Fitting a minibinder to an RCK C-terminal domain protein

How do you cover an oily surface that is dotted with charges? This site on an RCK C-terminal domain-containing protein from an Acidimicrobiales bacterium spreads hydrophobic side chains across a loop, a helix and several strands. A binder has to bury them without stranding nearby charges and backbone groups that would otherwise bond to water.

Target sequence: MARLRESSSIIRLPGVGDRFACADVDDREVQVVRRRDEHVVLHLPDATPVELDASTARAVGAFMAGRFAIDPRLVQRLDDVVGGLTFEWIRIEPGDAVVDRTIEALQIRRRTGVTIVAILRGSQAIVTPDPDLPLRGGDELVVACRDVDLDDFVRFLTGDG

Starting minibinder, 63 residues in four helices: SRDLDEFRGMNISEMADYFESNGKAEEFNEILEDFFDDLDSGSEDSDEAIDRLLASILLLAMS

Folding the sequences together gives this model.
Amino acid sequence: MARLRESSSIIRLPGVGDRFACADVDDREVQVVRRRDEHVVLHLPDATPVELDASTARAVGAFMAGRFAIDPRLVQRLDDVVGGLTFEWIRIEPGDAVVDRTIEALQIRRRTGVTIVAILRGSQAIVTPDPDLPLRGGDELVVACRDVDLDDFVRFLTGDG
Amino acid sequence: SRDLDEFRGMNISEMADYFESNGKAEEFNEILEDFFDDLDSGSEDSDEAIDRLLASILLLAMS
């Protein structure tokens, strides 16, 4: 791939990050330094530099660009409550042990730590499936799980039963 | 591939970035505010609030 084109306002700072410099409406210099740890340091005229962590820098940047930003405090609170959860898509195969069993009968959350958020069945999405709904071959489960639980969950579905 | 394929394996921070980049930041903020209003009220089982949160996030991703 060709090297990224640099404008005269962007300077690479070896070992540190990248610096963007521009002028404000009064022709005073504004500098934005994006460090390798993704923290951003703002250097504004007549002000002490301001350091933003990565998530705050993204929110400020999005807002400056005219987009809504996600509130970083809400994101941090959510991460504190359900941190480590990701969504994964897991297909049930016709021969899997869980076929024709229900979420309730299998005690999936208790036994695996995994939450089934939706079942994609044919063209239908069954969000918040009834715990009494039988699982079927061909279903695609949309699950919320911690990364460490995923392999055990897949084994639970397929064949230890 | 589907829009949902990009959502696969995202953590919370990546979900926020995804919705922001796709013009859904306001909706995601509302989902989070509703969730914490439910938790802060103290009247609901946290598992039920979390289940509703996850369903809302998924529905937003599908919309």
């Amino acid at each position: 791939m060709a090297r990224l084109r640099e404008s005269s306002s962007i300077i690479r700072l070896p070992g540190v990050g990248d610096r963007f410099a521009c002028a404000d409406v009064d022709d005073r210099e504004v500098q934005v330094v994006r460090r390798r740890d993704e923290h951003v340091v703002l250097h504004l005229p007549d002000a002490t530099p301001v350091e933003l962590d990565a998530s705050t820098a993204r929110a400020v940047g999005a807002f400056m660009a005219g987009r809504f930003a996600i509130d970083p405090r809400l994101v941090q609170r959510l991460d504190d409550v359900v941190g480590g959860l990701t969504f994964e898509w897991i297909r049930i195969e016709p021969g899997d042990a869980v076929v024709d069993r229900t979420i309730e009968a299998l005690q999936i959350r208790r036994r695996t730590g995994v939450t089934i958020v939706a079942i994609l069945r044919g063209s239908q999405a069954i969000v918040t499936p009834d715990p009494d709904l039988p699982l079927r071959g061909g279903d695609e489960l949309v699950v919320a799980c911690r990364d460490v639980d995923l392999d055990d969950f897949v084994r639970f579905l397929t064949g230890d039963g | 591939s589907r829009d949902l394929d990009e959502f696969r394996g995202m953590n919370i921070s990546e979900m926020a970035d995804y919705f922001e980049s796709n013009g859904k930041a306001e909706e995601f903020n509302e989902i989070l505010e509703d969730f914490f209003d439910d938790l802060d009220s103290g009247s609901e089982d946290s598992d039920e609030a979390i289940d509703r949160l996850l369903a809302s996030i998924l529905l937003l991703a599908m919309s």

Every structure and binding outcome here comes from computation, not measurement. Each mutant is built on the baseline, the best design so far. Residues belong to the binder unless marked as the target's.

Would S to R at position 13, S to K at 46 and D to E at 47 make a stronger or a weaker candidate?

Prediction: Neither, so the baseline stays. R13 only grazes the target's helix, K46 brushes target V81, and E47 keeps the salt bridge that aspartate makes with target R109.

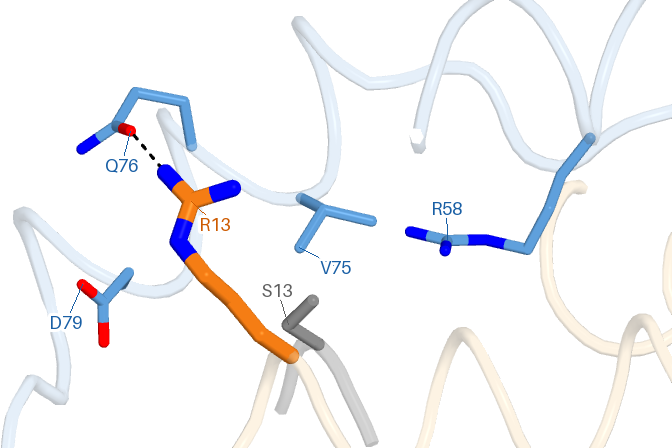
S to R at position 13 near target R58, V75, Q76 and D79, with the old side chain gray, the new one orange and the target's residues blue. These views use one predicted model apiece and draw its polar contacts as dashes; the description keeps to bonds found in a majority of the models.

True or false: I to V at position 12, with D to E at 47, would cost some binding?

Prediction: False; binding is retained and the baseline stands. The shorter valine on helix 2 still rests on target L78, trading target V82 for D79. The bridge from position 47 survives.

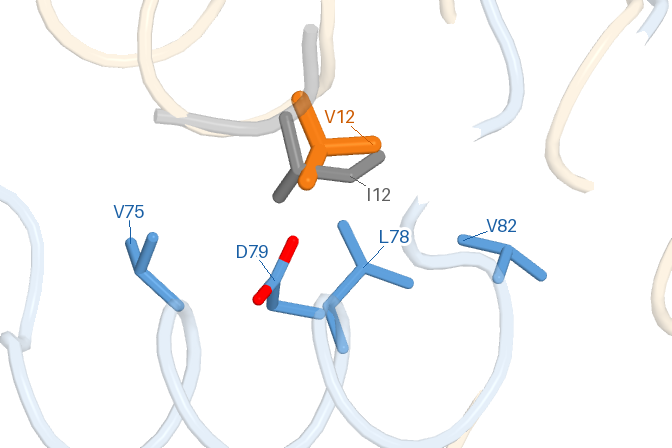
I to V at position 12, with target V75, L78, D79 and V82.

Is it correct that E to D at position 26, with D to N at 47, outperforms the baseline?

Prediction: No, it is on par. Either acid at 26 leans on target F68. Neutral N47 touches target R109 without a salt bridge, suggesting that this charge pair is dispensable here, perhaps because D51 also pairs with that arginine.

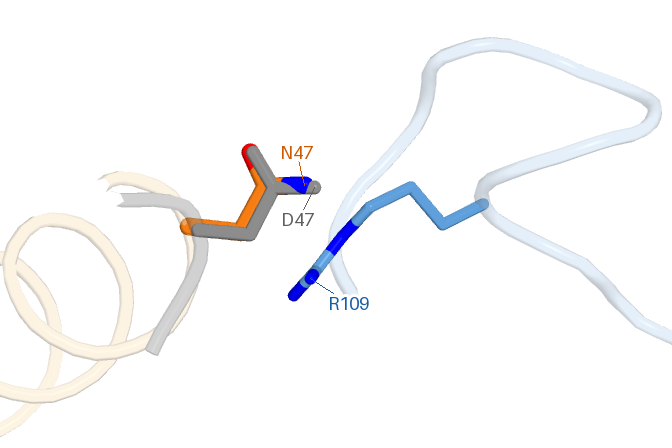
D to N at position 47, beside target R109.

With E to Y at position 26 and E to L at 33, would the binder hold on more firmly?

Prediction: No, about as firmly as before. These helix 3 positions still meet target F68 and L74, respectively, and their greasier side chains find no new partners.

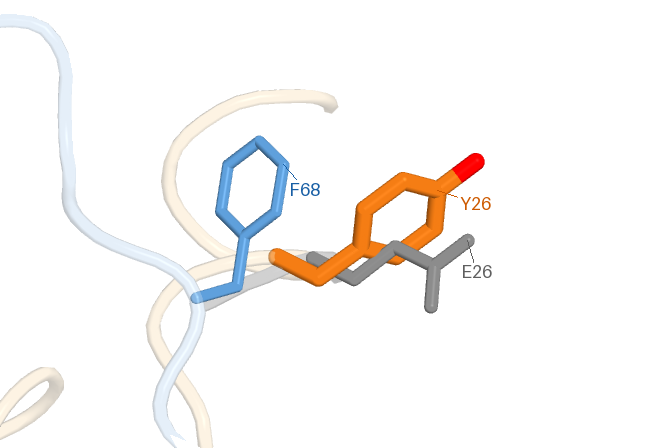
E to Y at position 26, beside target F68.

Would A to G at position 25, with D to E at 47, make a stronger or a weaker candidate?

Prediction: Stronger, it seems, and both mutations enter the baseline. A25 sits against target F68 and I70, whereas glycine hardly touches that loop, and E20 replaces N29 in hydrogen bonding to the backbone of target A69. E47 adds packing to its bridge with target R109. Removing a methyl group may let the loop settle differently. Earlier mutants carrying E47 show no gain, which points toward glycine without isolating it.

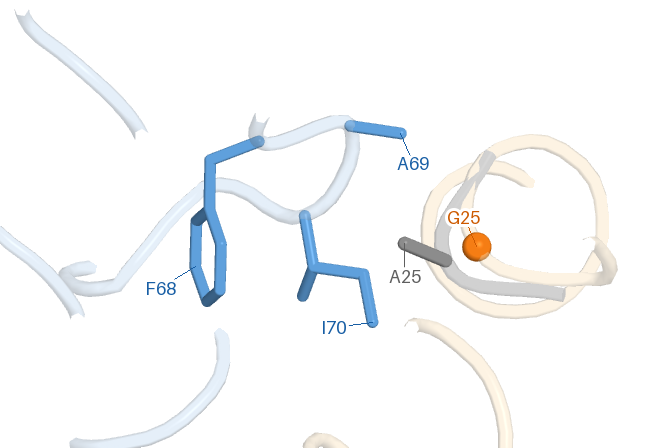
A to G at position 25, with target F68, A69 and I70.

True or false: S to R at position 13, with L to F at 58, would cost some binding?

Prediction: False; binding holds level, and neither is kept. Where serine skims target V75, R13 bonds with target Q76 and D79 but sits near the like charge of target R58. On helix 4, F58 adds target A118 and V127 to leucine's partners, target V117 and V142. Repulsion may offset these gains.

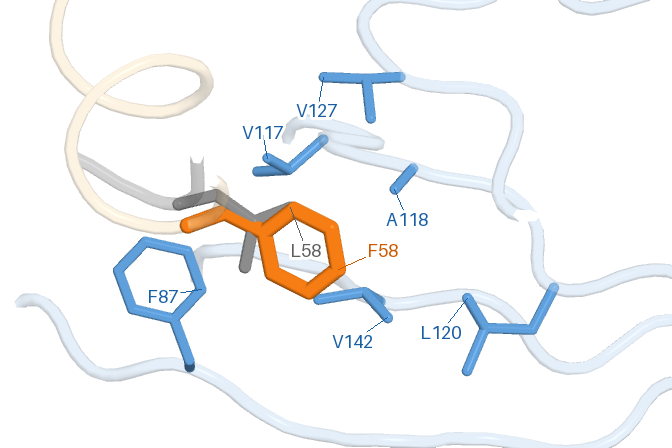
L to F at position 58, with target F87, V117, A118, L120, V127 and V142.

Does the mutant with S to V at position 13, E to D at 33 and L to F at 58 outperform the baseline?

Prediction: No, it underperforms. V13 gains packing on target V75 and D79, F58 spreads across the strands, and position 33 stays peripheral. However, N29 loses its hydrogen bond to the backbone of target D71, and L32 and L53 lose contacts with the target's helix. Those losses may matter, but no single mutation can be blamed.

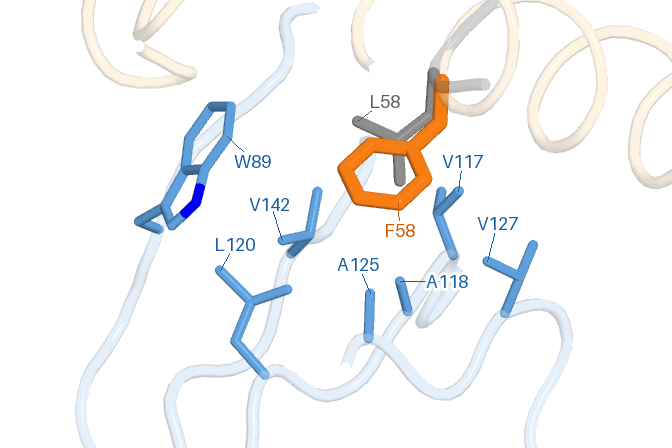
L to F at position 58, with target W89, V117, A118, L120, A125, V127 and V142.

Given L to Q at position 4, M to L at 10 and L to F at 58, would the binder hold on more firmly?

Prediction: Yes, more firmly, and all three join the baseline. Q4 lies against target W89 as leucine does, and position 10 remains marginal. F58 adds target W89, A118 and V127, plausibly because a broad ring covers more hydrophobic surface. Yet F58 brings no gain in the previous two mutants, so the accompanying mutations appear to matter.

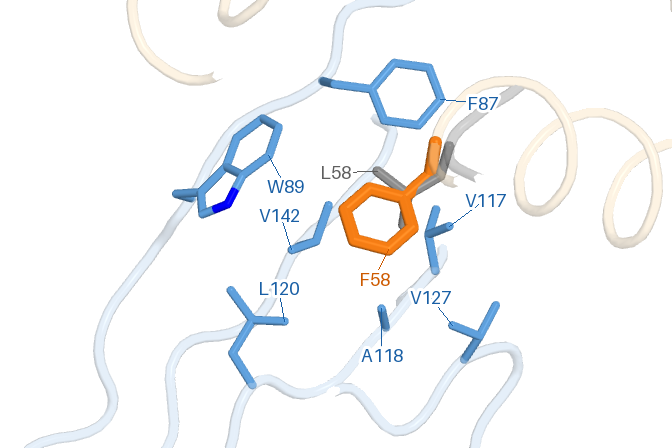
L to F at position 58, with target F87, W89, V117, A118, L120, V127 and V142.

Would R to K at position 2, S to R at 13 and N to S at 29 strengthen or weaken the candidate?

Prediction: Neither; it seems equivalent. Position 2 has no steady target contact. R13 bonds with target Q76 and D79, while S29 gives up asparagine's hydrogen bond to target D71 and meets target F68 instead.

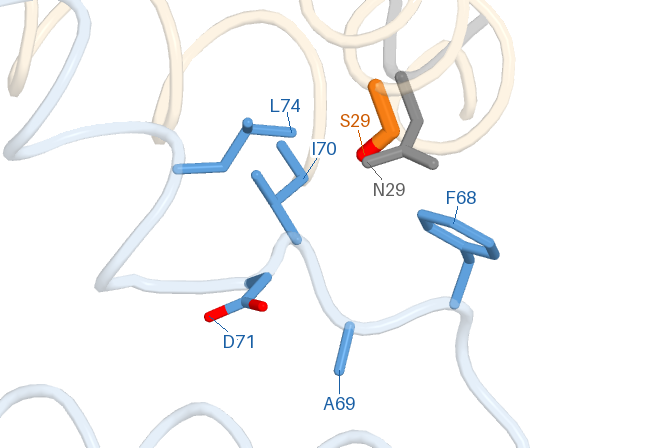
N to S at position 29, with target F68, A69, I70, D71 and L74.

True or false: N to S at position 29, S to K at 46 and A to V at 49 would cost some binding?

Prediction: False; binding is about the same. Positions 46 and 49 stay off the target. S29 only skims target A69 and I70, so asparagine's packing and hydrogen bond look expendable here.

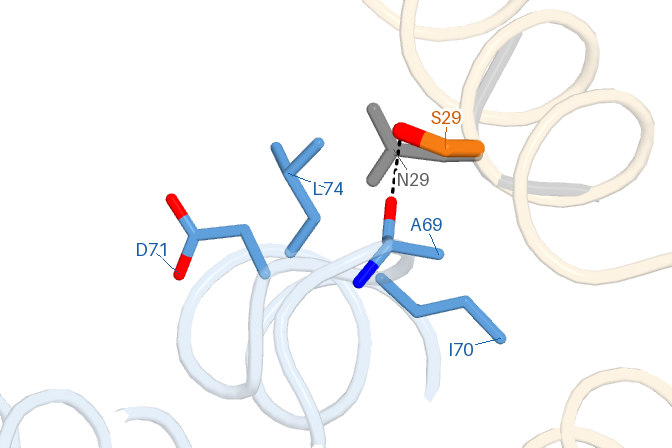
N to S at position 29, with target A69, I70, D71 and L74.

Is it correct that I to V at position 12, with S to R at 13, beats the baseline?

Prediction: No, they are on par. V12 lets go of target V82, while R13 gains a hydrogen bond to target Q76 and a salt bridge to target D79. Such polar pairs compete with water and may yield little.

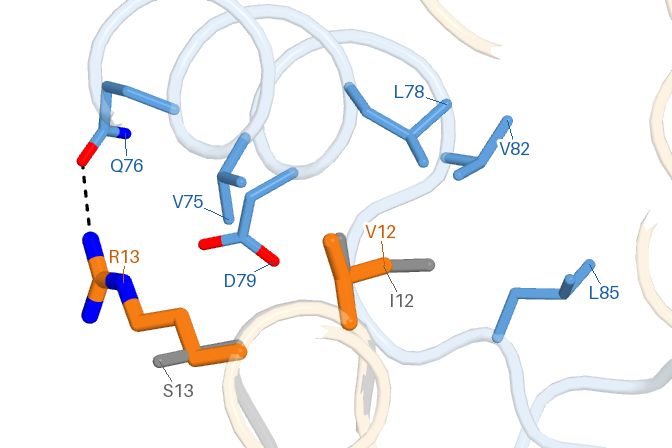
I to V at position 12 and S to R at 13, with target V75, Q76, L78, D79, V82 and L85.

Would E to K at position 26, L to I at 54 and A to S at 55 tighten the grip?

Prediction: No, it is about as firm. Positions 26 and 55 remain at the fringe. I54 loses target T115 but keeps its hydrophobic seat on target F87, V117 and A144.

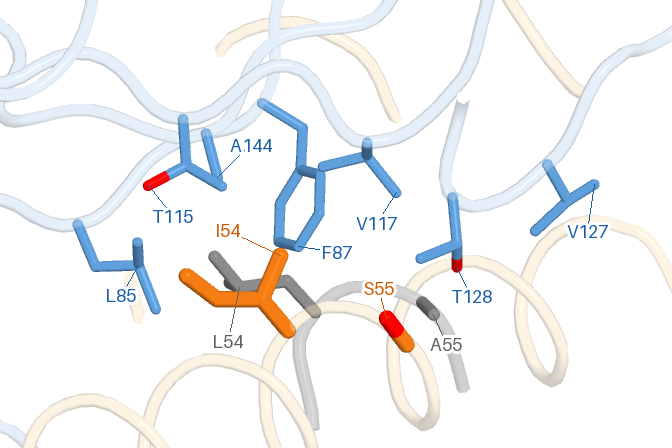
L to I at position 54 and A to S at 55, with target L85, F87, T115, V117, V127, T128 and A144.

Would I to V at position 12, with R to K at 52, make a stronger or a weaker candidate?

Prediction: Neither, it seems. Position 52 makes no lasting contact either way, and V12 again falls short of target V82 at no apparent cost.

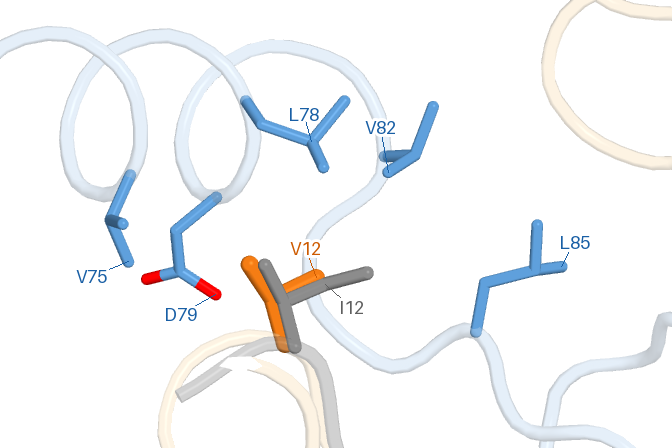
I to V at position 12, with target V75, L78, D79, V82 and L85.

True or false: combining I to V at position 12, S to R at 13 and N to S at 29 would cost some binding?

Prediction: False; binding is retained, with no change of baseline. V12 loses target V82 and S29 loses the bond to target D71. R13 pairs with target D79, and D17 with target R58, which may compensate.

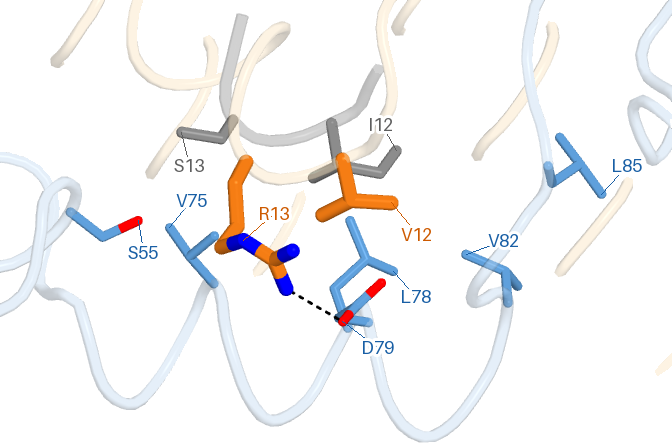
I to V at position 12 and S to R at 13, with target S55, V75, L78, D79, V82 and L85.

Does L to Y at position 32, with D to Y at 51, outperform the baseline?

Prediction: No, it underperforms by a wide margin. Y32 keeps leucine's partners, target L74, V75 and L78, but brings bulk and a hydroxyl to an oily patch. Y51 abandons the salt bridge with target R109 to lie on target T115 and T128 and bond to the backbone of target I116. Either change could be responsible.

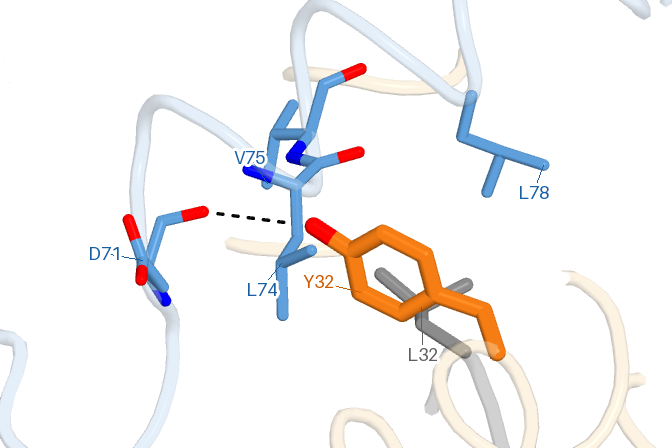
L to Y at position 32, with target D71, L74, V75 and L78.

With Q to N at position 4, R to L at 8 and E to D at 47, would the binder hold on more firmly?

Prediction: No, less firmly. The shorter N4 no longer reaches target W89. L8 nestles against target F87 and W89 but cannot reproduce arginine's salt bridge to target E88 or its bond to the backbone of target W89. D47 slips out of the bridge with target R109. All three may contribute.

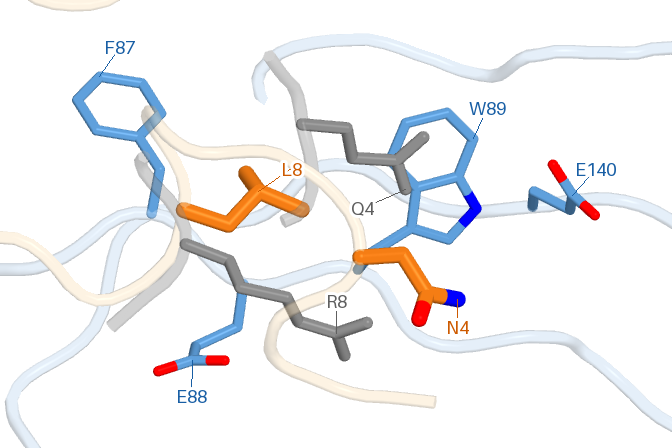
R to L at position 8 and Q to N at 4, with target F87, E88, W89 and E140.

Would G to F at position 25, with E to S at 33, make a stronger or a weaker candidate?

Prediction: Weaker, it seems. Position 33 still only grazes target L74. Unlike glycine, F25 presses on target F68, A69 and I70, while E20 and N29 both lose their hydrogen bonds to that loop's backbone. The ring may be wedging the surfaces apart.

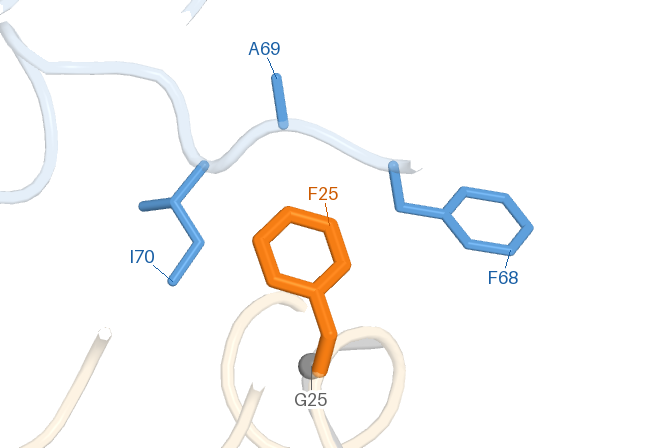
G to F at position 25, with target F68, A69 and I70.

The best design overall carries L to Q at position 4, M to L at 10, A to G at 25, D to E at 47 and L to F at 58. It is predicted to bind far better than the start, with a confidently modelled interface.

Final sequence: SRDQDEFRGLNISEMADYFESNGKGEEFNEILEDFFDDLDSGSEDSEEAIDRLLASIFLLAMS

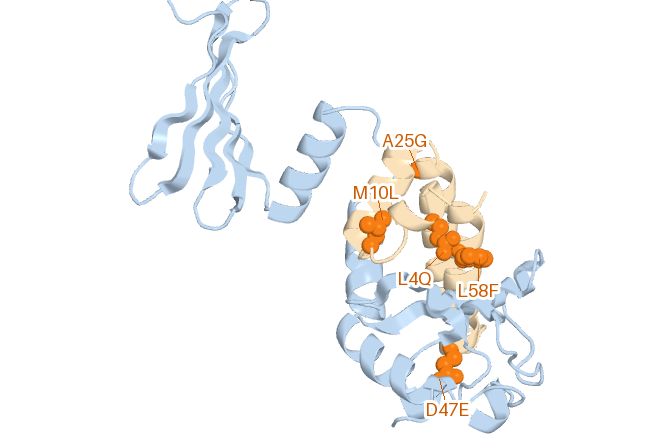
The final complex, with the target pale blue, the binder pale orange and side chains that differ from the start as orange spheres.

What does this target want? The predictions favor hydrophobic cover in two places. I12, L32, F35 and F36 gather around target L78 on the helix, while F7, M15, L54, I57 and F58 cover the strands around target F87, W89 and V117. Valine at 12 and isoleucine at 54 are tolerated, and the gain with F58 appears only alongside Q4 and L10.

Around that core, they favor glycine at 25, with E20 reaching the target loop's backbone, arginine at 8 facing target E88, and acids at 47 and 51 facing target R109. Extra polar contacts from position 13 bring no evident benefit. The changes to avoid, though each is seen only in combination, are a large ring at 25, tyrosines at 32 and 51, and losing R8 while shortening the side chains at 4 and 47.